# Designing a minibinder for an Enterococcaceae PH domain-containing protein

The target is a PH domain-containing protein from Enterococcaceae.

Target sequence: MNEMYGLVEVENGTELAFYFVSITINEKAVVLSDRTNGKKPLNLHIPLGEIEKFKTQTIFGTEEISFYFDNHQYKFIEYGNQTIKRFGKLLDEVLSLVVC

Starting binder: SDFERFLRRIEREAESIKMSPSTERRFRRLMAAAQDFLESMDEGDEEDRELIEAGRAYFARFIEEARREQS

The two are predicted to dock like this:
Amino acid sequence: MNEMYGLVEVENGTELAFYFVSITINEKAVVLSDRTNGKKPLNLHIPLGEIEKFKTQTIFGTEEISFYFDNHQYKFIEYGNQTIKRFGKLLDEVLSLVVC
Amino acid sequence: SDFERFLRRIEREAESIKMSPSTERRFRRLMAAAQDFLESMDEGDEEDRELIEAGRAYFARFIEEARREQS
């Protein structure tokens, strides 16, 4: 089980939201679950084949991974605990397998 | 809670920073998400503690960047 935790920024140019999420990756999808159970819970199953423009980069001296799904950009930014770095490596590996 | 006190401190620090409209919008959305999380979290829960630390780190970095932008 590859469960990870972090903060994700989701935007589509006019909408912007942040979520505190648990993150799971399997052979078919990235699963994001919002821990708040609040007014707009994120419970999202993102098929790997629908992920576009995946990339990793360093911003503000910290690592960020980002991708697009369903006309929304997802950005995962981390300061210091390497969870998002590990998430990015896992995602890169599974996306390489899907392309084949 | 310690996270609630932290968020209040962050709000006070933000009041002294001149943010661009886009930066201020991002801050308001981030704070809204943190307030929603605060209402449902359990500091005794190990997973929630990891999320709290992620949130604290993100806010600290946000404030640092916002201060650099104003100068």

All structures and outcomes here are computed, so any effect on binding is a prediction rather than a measurement.

## Glu47→Asp/Glu50→Met

In the binder's third helix, Glu47 and Glu50 touch target Tyr5, and Glu47 also forms a salt bridge with target Arg35. What happens when one shortens and the other loses its charge?

Result: The variant scores level with the start, which remains the current lead. Both new residues keep Tyr5. Asp47 loses Arg35, so that bridge seems dispensable.

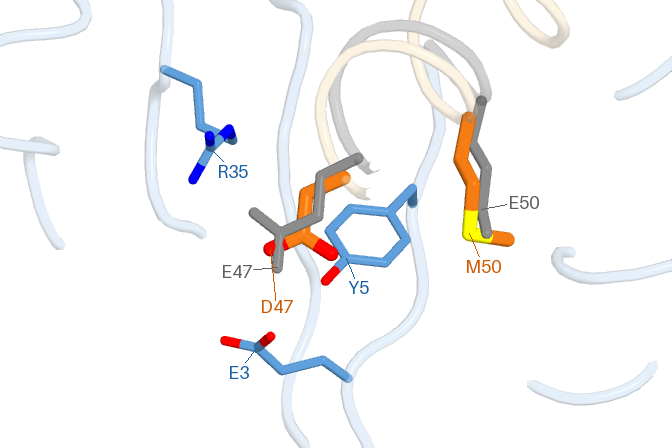
Glu47→Asp/Glu50→Met near target Glu3, Tyr5 and Arg35, with old side chains gray, new ones orange and target residues blue. Each close-up shows one of several predicted models, with close polar atoms joined by dashes; the text counts only contacts that most of the models share.

## Arg29→Lys/Phe37→Ser/Glu50→Phe/Glu65→Phe

In helix 2, Arg29 lies against target Leu16 and Phe18, and Phe37 against Phe20 and Thr36. Glu50 and Glu65 meet target Tyr5 and Phe60. How does relocating the aromatic rings fare?

Result: It scores below the current lead. Phe65 finds no steady partner. The others keep their neighbours, but small, polar Ser37 probably covers target Phe20 poorly.

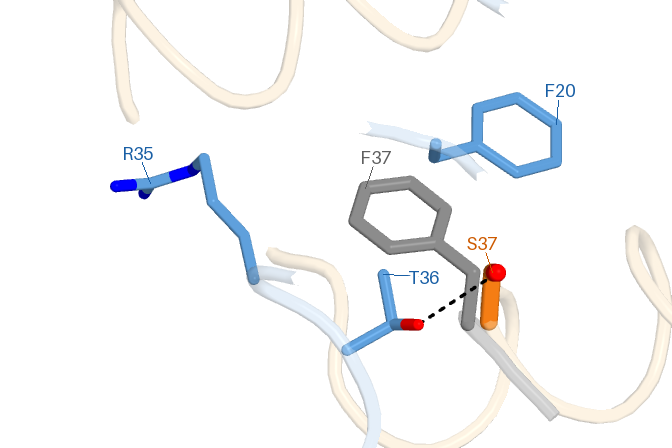
Phe37→Ser beside target Phe20, Arg35 and Thr36.

## Leu30→Phe/Glu47→Phe/Asp48→Tyr/Leu51→Ile

Leu30, in helix 2, touches target Leu7 and Phe18. Glu47 and Asp48 pair with target Arg35, while Leu51 nestles among Tyr5, Gly6, Phe20 and Arg35. Does a more hydrophobic face suit them?

Result: The variant falls below the current lead. Phe30 keeps its partners, but both salt bridges vanish and Ile51 retains only Phe20. Either loss could matter.

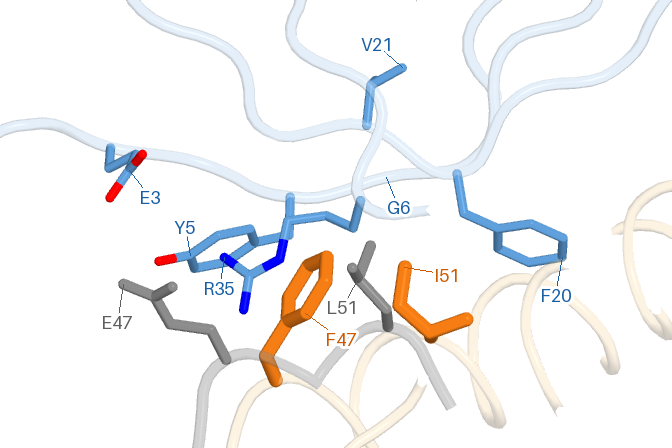
Glu47→Phe/Leu51→Ile near target Tyr5, Gly6, Phe20 and Arg35.

## Glu47→Trp/Gly55→Val

Glu47 hydrogen-bonds to target Tyr5, and Gly55, further along helix 3, grazes target Leu7 and Phe20. What does added bulk do?

Result: The score lands far below the current lead's. Trp47 keeps the hydrogen bond. Val55 reaches Phe20, but binder Ala34 and Phe37 lose it, suggesting that valine crowds them out.

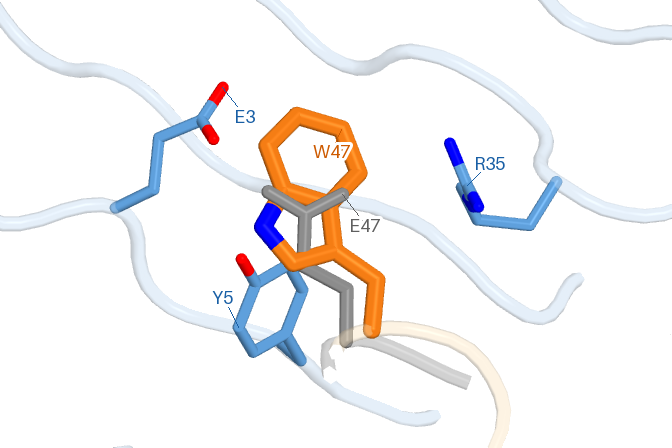
Glu47→Trp beside target Glu3, Tyr5 and Arg35.

## Glu50→Gln/Ala57→Val

Along helix 3, Glu50 touches target Tyr5 and Ala57 touches target Tyr79. How do a neutral amide and a larger hydrophobic group compare?

Result: This variant scores above the start and becomes the current lead. Gln50 spans both tyrosines, Val57 keeps Tyr79, and binder Glu53 joins them there. Fuller coverage of that loop ring may explain the gain, though neither swap is isolated.

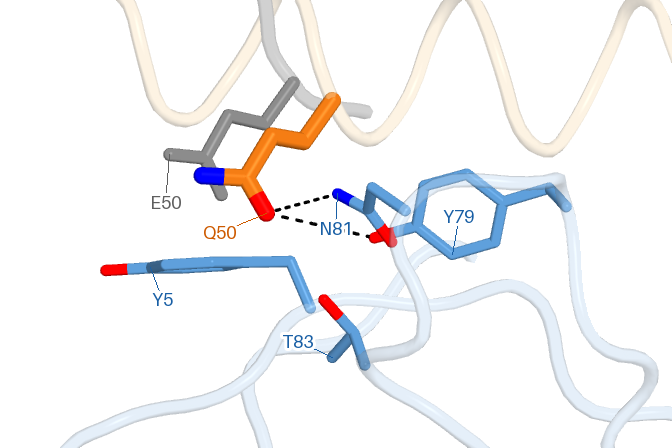
Glu50→Gln among target Tyr5, Tyr79, Asn81 and Thr83.

## Glu4→Gly/Tyr58→Ala

Glu4, in helix 1, has no lasting target contact. Tyr58, in helix 3, touches target Leu7, Phe18 and Ile77 and hydrogen-bonds to Glu9. What follows from trimming both?

Result: The variant ties with the current lead, which stays. Ala58 only brushes Leu7, and the contacts do not explain why losing so much costs so little.

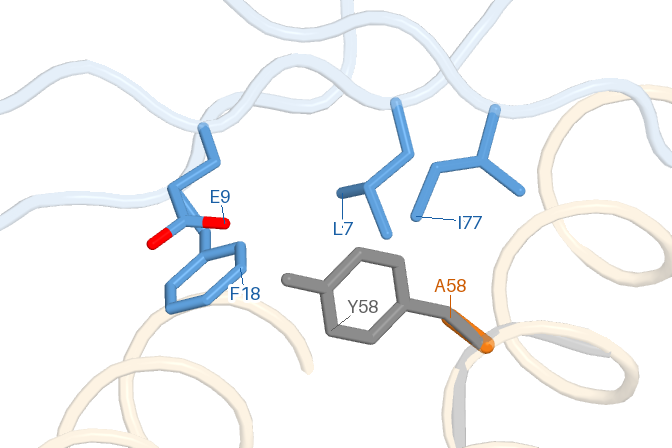
Tyr58→Ala near target Leu7, Glu9, Phe18 and Ile77.

## Leu30→Ile/Glu47→Asp

Leu30 rests on target Leu7 and Phe18, and Glu47 now touches only target Tyr5. How do two conservative swaps perform?

Result: They score far below the current lead. Ile30 keeps both partners, Asp47 hydrogen-bonds to Tyr5 near the like-charged target Glu3, and binder Tyr58 loses its hydrogen bond. Since Asp47 was tolerated earlier, isoleucine's branching near the backbone is the likelier problem.

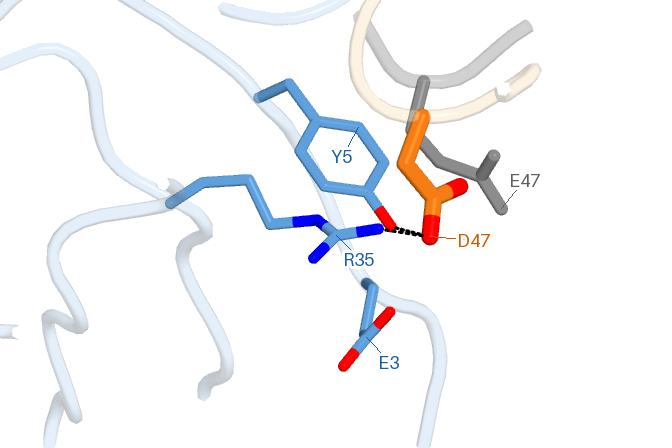
Glu47→Asp with target Glu3, Tyr5 and Arg35.

## Gln35→Leu/Phe37→Leu/Leu38→Ala/Tyr58→Ala

In helix 2, Gln35 and Leu38 make no steady target contact, while Phe37 touches target Phe20 and Thr36. Tyr58 lies on the target's strands. What comes of changing all four?

Result: This set scores below the current lead. Leu37 keeps its partners, while Ala58 again barely reaches the target. Ala58 was tolerated before, so the smaller residue 37 or altered packing within the binder may be responsible.

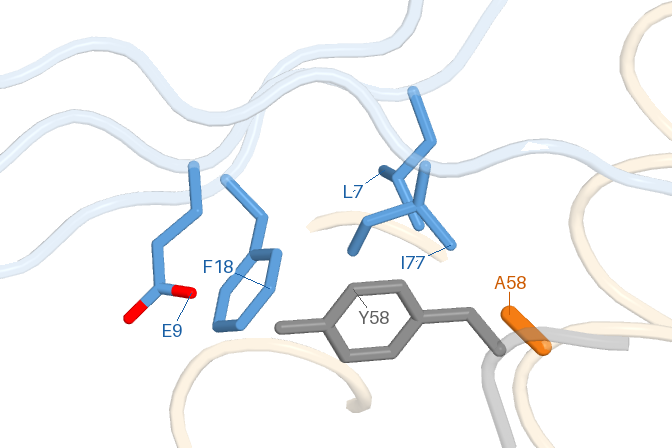
Tyr58→Ala facing target Leu7, Glu9, Phe18 and Ile77.

## Asp45→Ser/Glu47→Trp

Asp45, in the loop before helix 3, pairs with target Arg35, and Glu47 touches target Tyr5. What is the effect of replacing both acids?

Result: The variant comes in below the current lead. Ser45 loses contact, and Trp47 still touches only Tyr5. Less negative charge around Arg35 is a plausible cause.

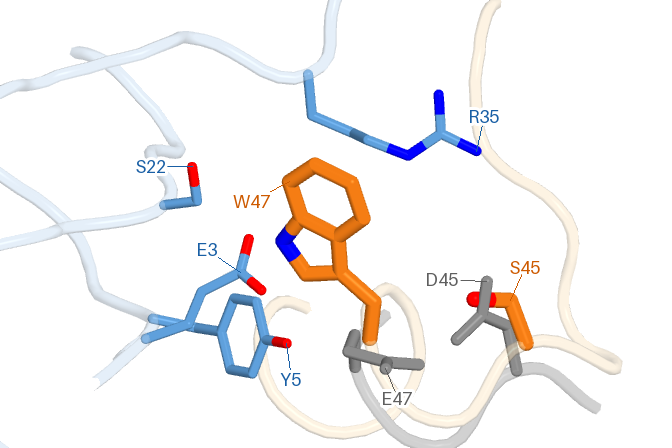
Asp45→Ser/Glu47→Trp near target Glu3, Tyr5 and Arg35.

## Arg26→Lys/Arg29→Ser/Leu30→Glu/Val57→Thr

In helix 2, Arg26 pairs with target Glu9, Arg29 hydrogen-bonds to target Leu16's backbone, and Leu30 covers target Leu7 and Phe18. Val57 meets target Tyr79. How do these polar replacements fare?

Result: Far below the current lead, with no reliable binding position predicted. Contacts cannot be read, but putting charged Glu30 on a hydrophobic patch is probably costly.

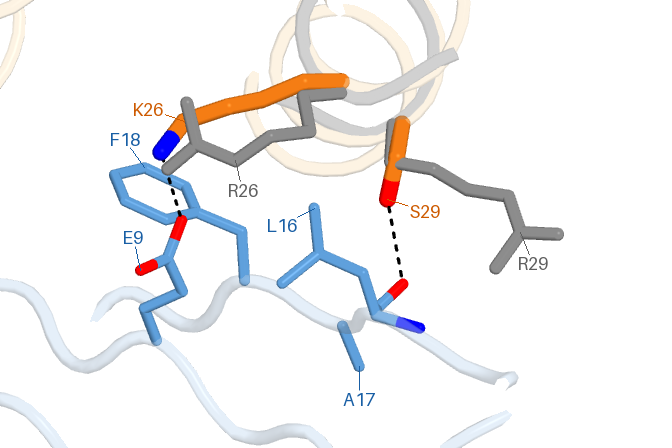
Arg26→Lys/Arg29→Ser with target Glu9, Leu16 and Phe18.

## Asp48→Pro/Ala54→Thr

In helix 3, Asp48 pairs with target Arg35 and Ala54 touches target Tyr79. What do proline and threonine do here?

Result: The variant scores far below the current lead. Thr54 shifts to target Gly6, which binder Leu51 loses, and Arg35 loses its bridges to both binder 45 and 48. Proline may distort the helix, or threonine may crowd it.

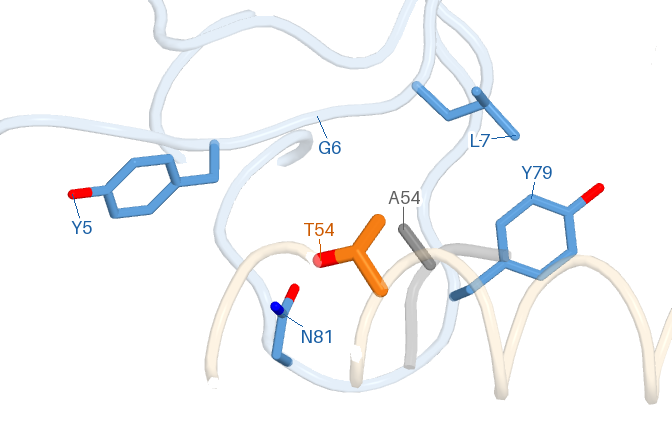
Ala54→Thr near target Tyr5, Gly6, Leu7 and Tyr79.

## Arg26→Lys/Arg29→Ala/Ser40→Thr/Val57→Ala

Arg26 pairs with target Glu9, and Arg29 bonds to target Leu16's backbone. Ser40, late in helix 2, touches target Thr36 and Asn37, and Val57 touches Tyr79. Where does this combination land?

Result: It scores below the current lead. Thr40 keeps its partners, but Lys26 misses Glu9 and nears the like-charged target Lys75. Ala29 loses the hydrogen bond, and Ala57 scarcely reaches Tyr79. These losses may add up.

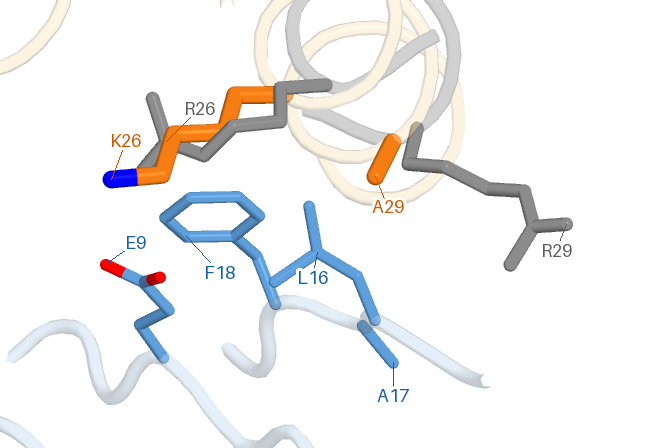
Arg26→Lys/Arg29→Ala beside target Glu9, Leu16 and Phe18.

## Arg26→Lys/Ser40→Val/Glu53→Ala/Glu64→Arg

Arg26 meets target Glu9 and Leu16, and Ser40 meets the target's Thr36 loop. In helix 3, Glu53 touches target Tyr79, while Glu64 has no steady partner. How does this set compare?

Result: Scoring above the current lead, it takes over. Lys26 holds Glu9 this time and adds Phe18. Val40 lies against Arg35 and Thr36, with a backbone hydrogen bond to Arg35. Ala53 keeps Tyr79, and Arg64 grazes target Phe60. The added contacts may outweigh binder Asp45's lost salt bridge, but no single swap can be credited.

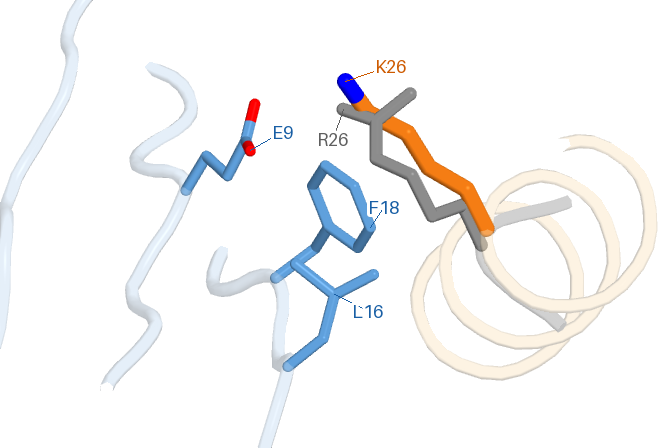
Arg26→Lys with target Glu9, Leu16 and Phe18.

## Gln50→Glu/Glu65→Arg

Gln50 now touches only target Tyr5, and Glu65, late in helix 3, touches target Phe60. What happens when both change charge?

Result: The score drops below the current lead's. Glu50 gains hydrogen bonds to target Tyr79 and Asn81, and Arg65 keeps Phe60, but binder Lys26 loses target Phe18. The new bonds may not repay the cost of shielding a charge from water.

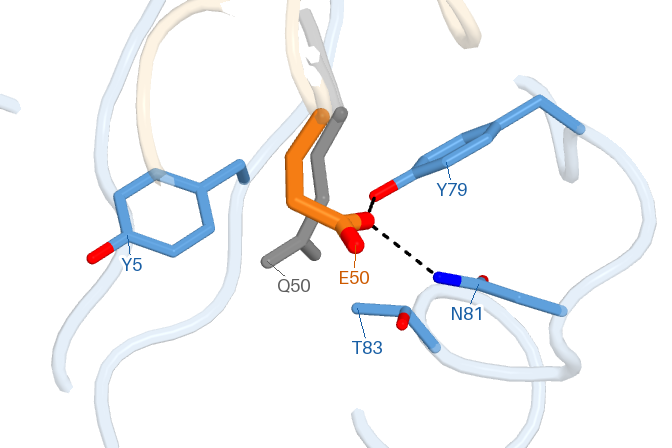
Gln50→Glu among target Tyr5, Tyr79, Asn81 and Thr83.

## Arg29→Ala/Phe37→Leu

Arg29 bonds to target Leu16's backbone and touches Phe18, while Phe37 spans target Phe20 and Arg35. How do smaller side chains do?

Result: They score below the current lead. Ala29 touches Leu16 and Phe18 without the hydrogen bond, and Leu37 loses Arg35. Helix 2 probably benefits from the longer reach of the originals.

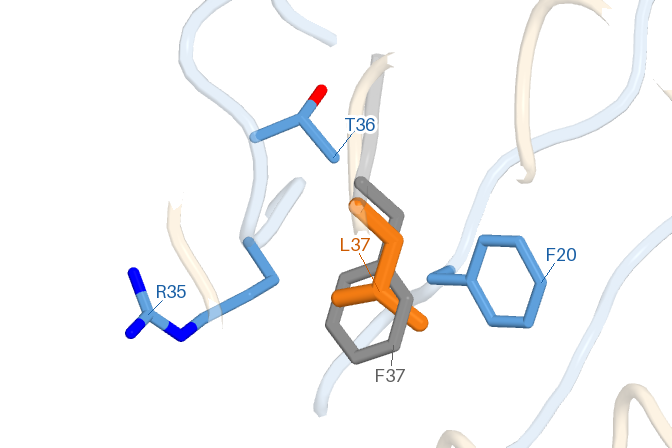
Phe37→Leu near target Phe20, Arg35 and Thr36.

## Ala33→Pro/Val40→Ala/Leu51→Ile/Gly55→Ala

Ala33, midway along helix 2, touches target Phe18, and Val40 holds the target's Arg35 loop. Leu51 reaches target Tyr5, Gly6, Phe20 and Arg35, and Gly55 skims Phe20. What does reshaping this central face do?

Result: The variant finishes far below the current lead. Ala55 touches Phe20, but Pro33 barely meets the target, Ala40 lets go, and Ile51 again loses Tyr5 and Gly6. Proline probably disrupts the helix, compounding the lost packing.

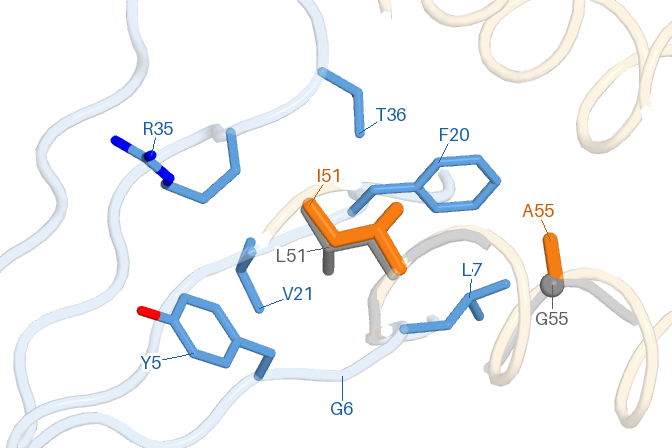
Leu51→Ile/Gly55→Ala near target Tyr5, Gly6, Phe20 and Arg35.

## Ser22→Ala/Met41→Ala

Ser22, early in helix 2, has no steady target contact, and loop residue Met41 only grazes target Arg35. What does alanine change?

Result: The scores are about even, and the current lead stays. Neither alanine makes lasting contact, consistent with both positions being peripheral.

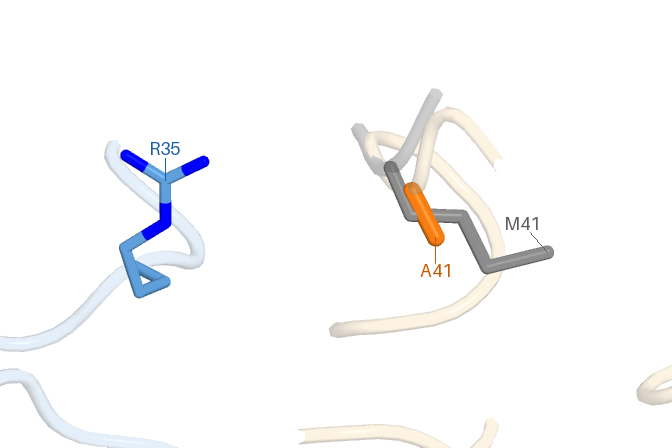
Met41→Ala beside target Arg35.

## Ser16→Arg/Arg29→Ala

Ser16, in helix 1, lacks a steady target partner. Arg29 bonds to target Leu16's backbone and touches Phe18. What follows when one gains an arginine and the other loses one?

Result: This pair scores below the current lead. Arg16 makes no lasting contact, Ala29 again lacks the hydrogen bond, and binder Val40 loses target Arg35. Removing Arg29 is the likelier cause, though it is not tested alone.

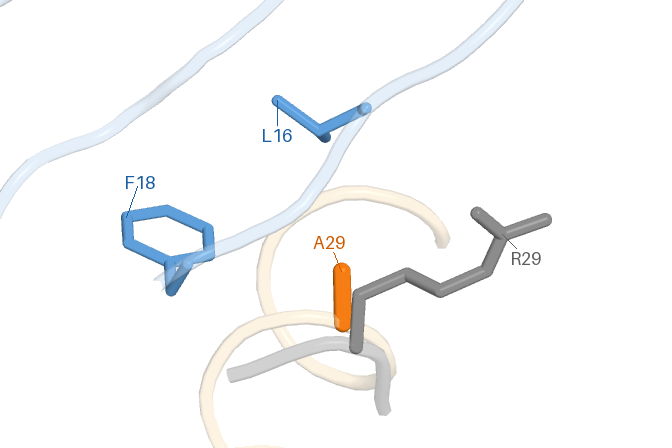
Arg29→Ala with target Leu16 and Phe18.

## The resulting design

The best design carries Arg26→Lys/Ser40→Val/Glu50→Gln/Glu53→Ala/Ala57→Val/Glu64→Arg. It scores far above the start, with a confidently predicted interface.

Final binder: SDFERFLRRIEREAESIKMSPSTERKFRRLMAAAQDFLEVMDEGDEEDRQLIAAGRVYFARFIREARREQS

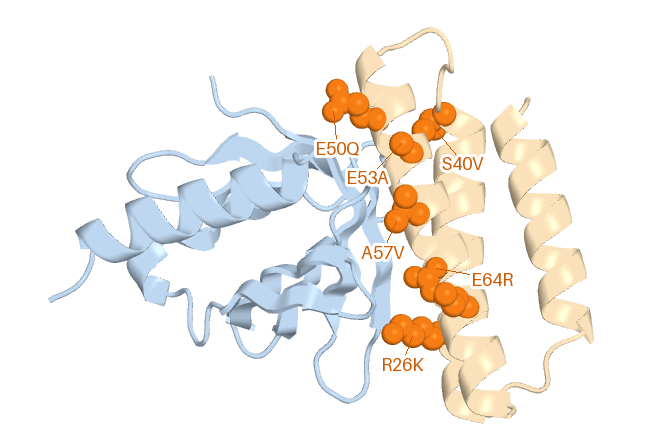
The whole final complex, with the target pale blue, the binder pale orange and side chains that differ from the start as orange spheres.

## What this target wants from a binder

The predictions favor hydrophobic cover for the target's strands around Phe18 and Phe20: leucine at binder positions 30 and 51, phenylalanine at 37, and small residues at 33, 34, 54 and 55. At the edges, they favor a positive residue 26 for target Glu9, Arg29 for Leu16's backbone, and Val40 and Asp48 for Arg35. Around target Tyr5 and Tyr79, they favor neutral Gln50, Ala53 and Val57. Binder Arg61 also forms a salt bridge with target Glu64 but is never varied, while Tyr58 seems less essential than its contacts suggest.

Most of these preferences are inferred from grouped swaps. On that evidence, the predictions argue against helix prolines at 33 or 48, isoleucine at 30 or 51, charge at 30, extra bulk at 54 or 55, tryptophan at 47, and shrinking 29 or 37.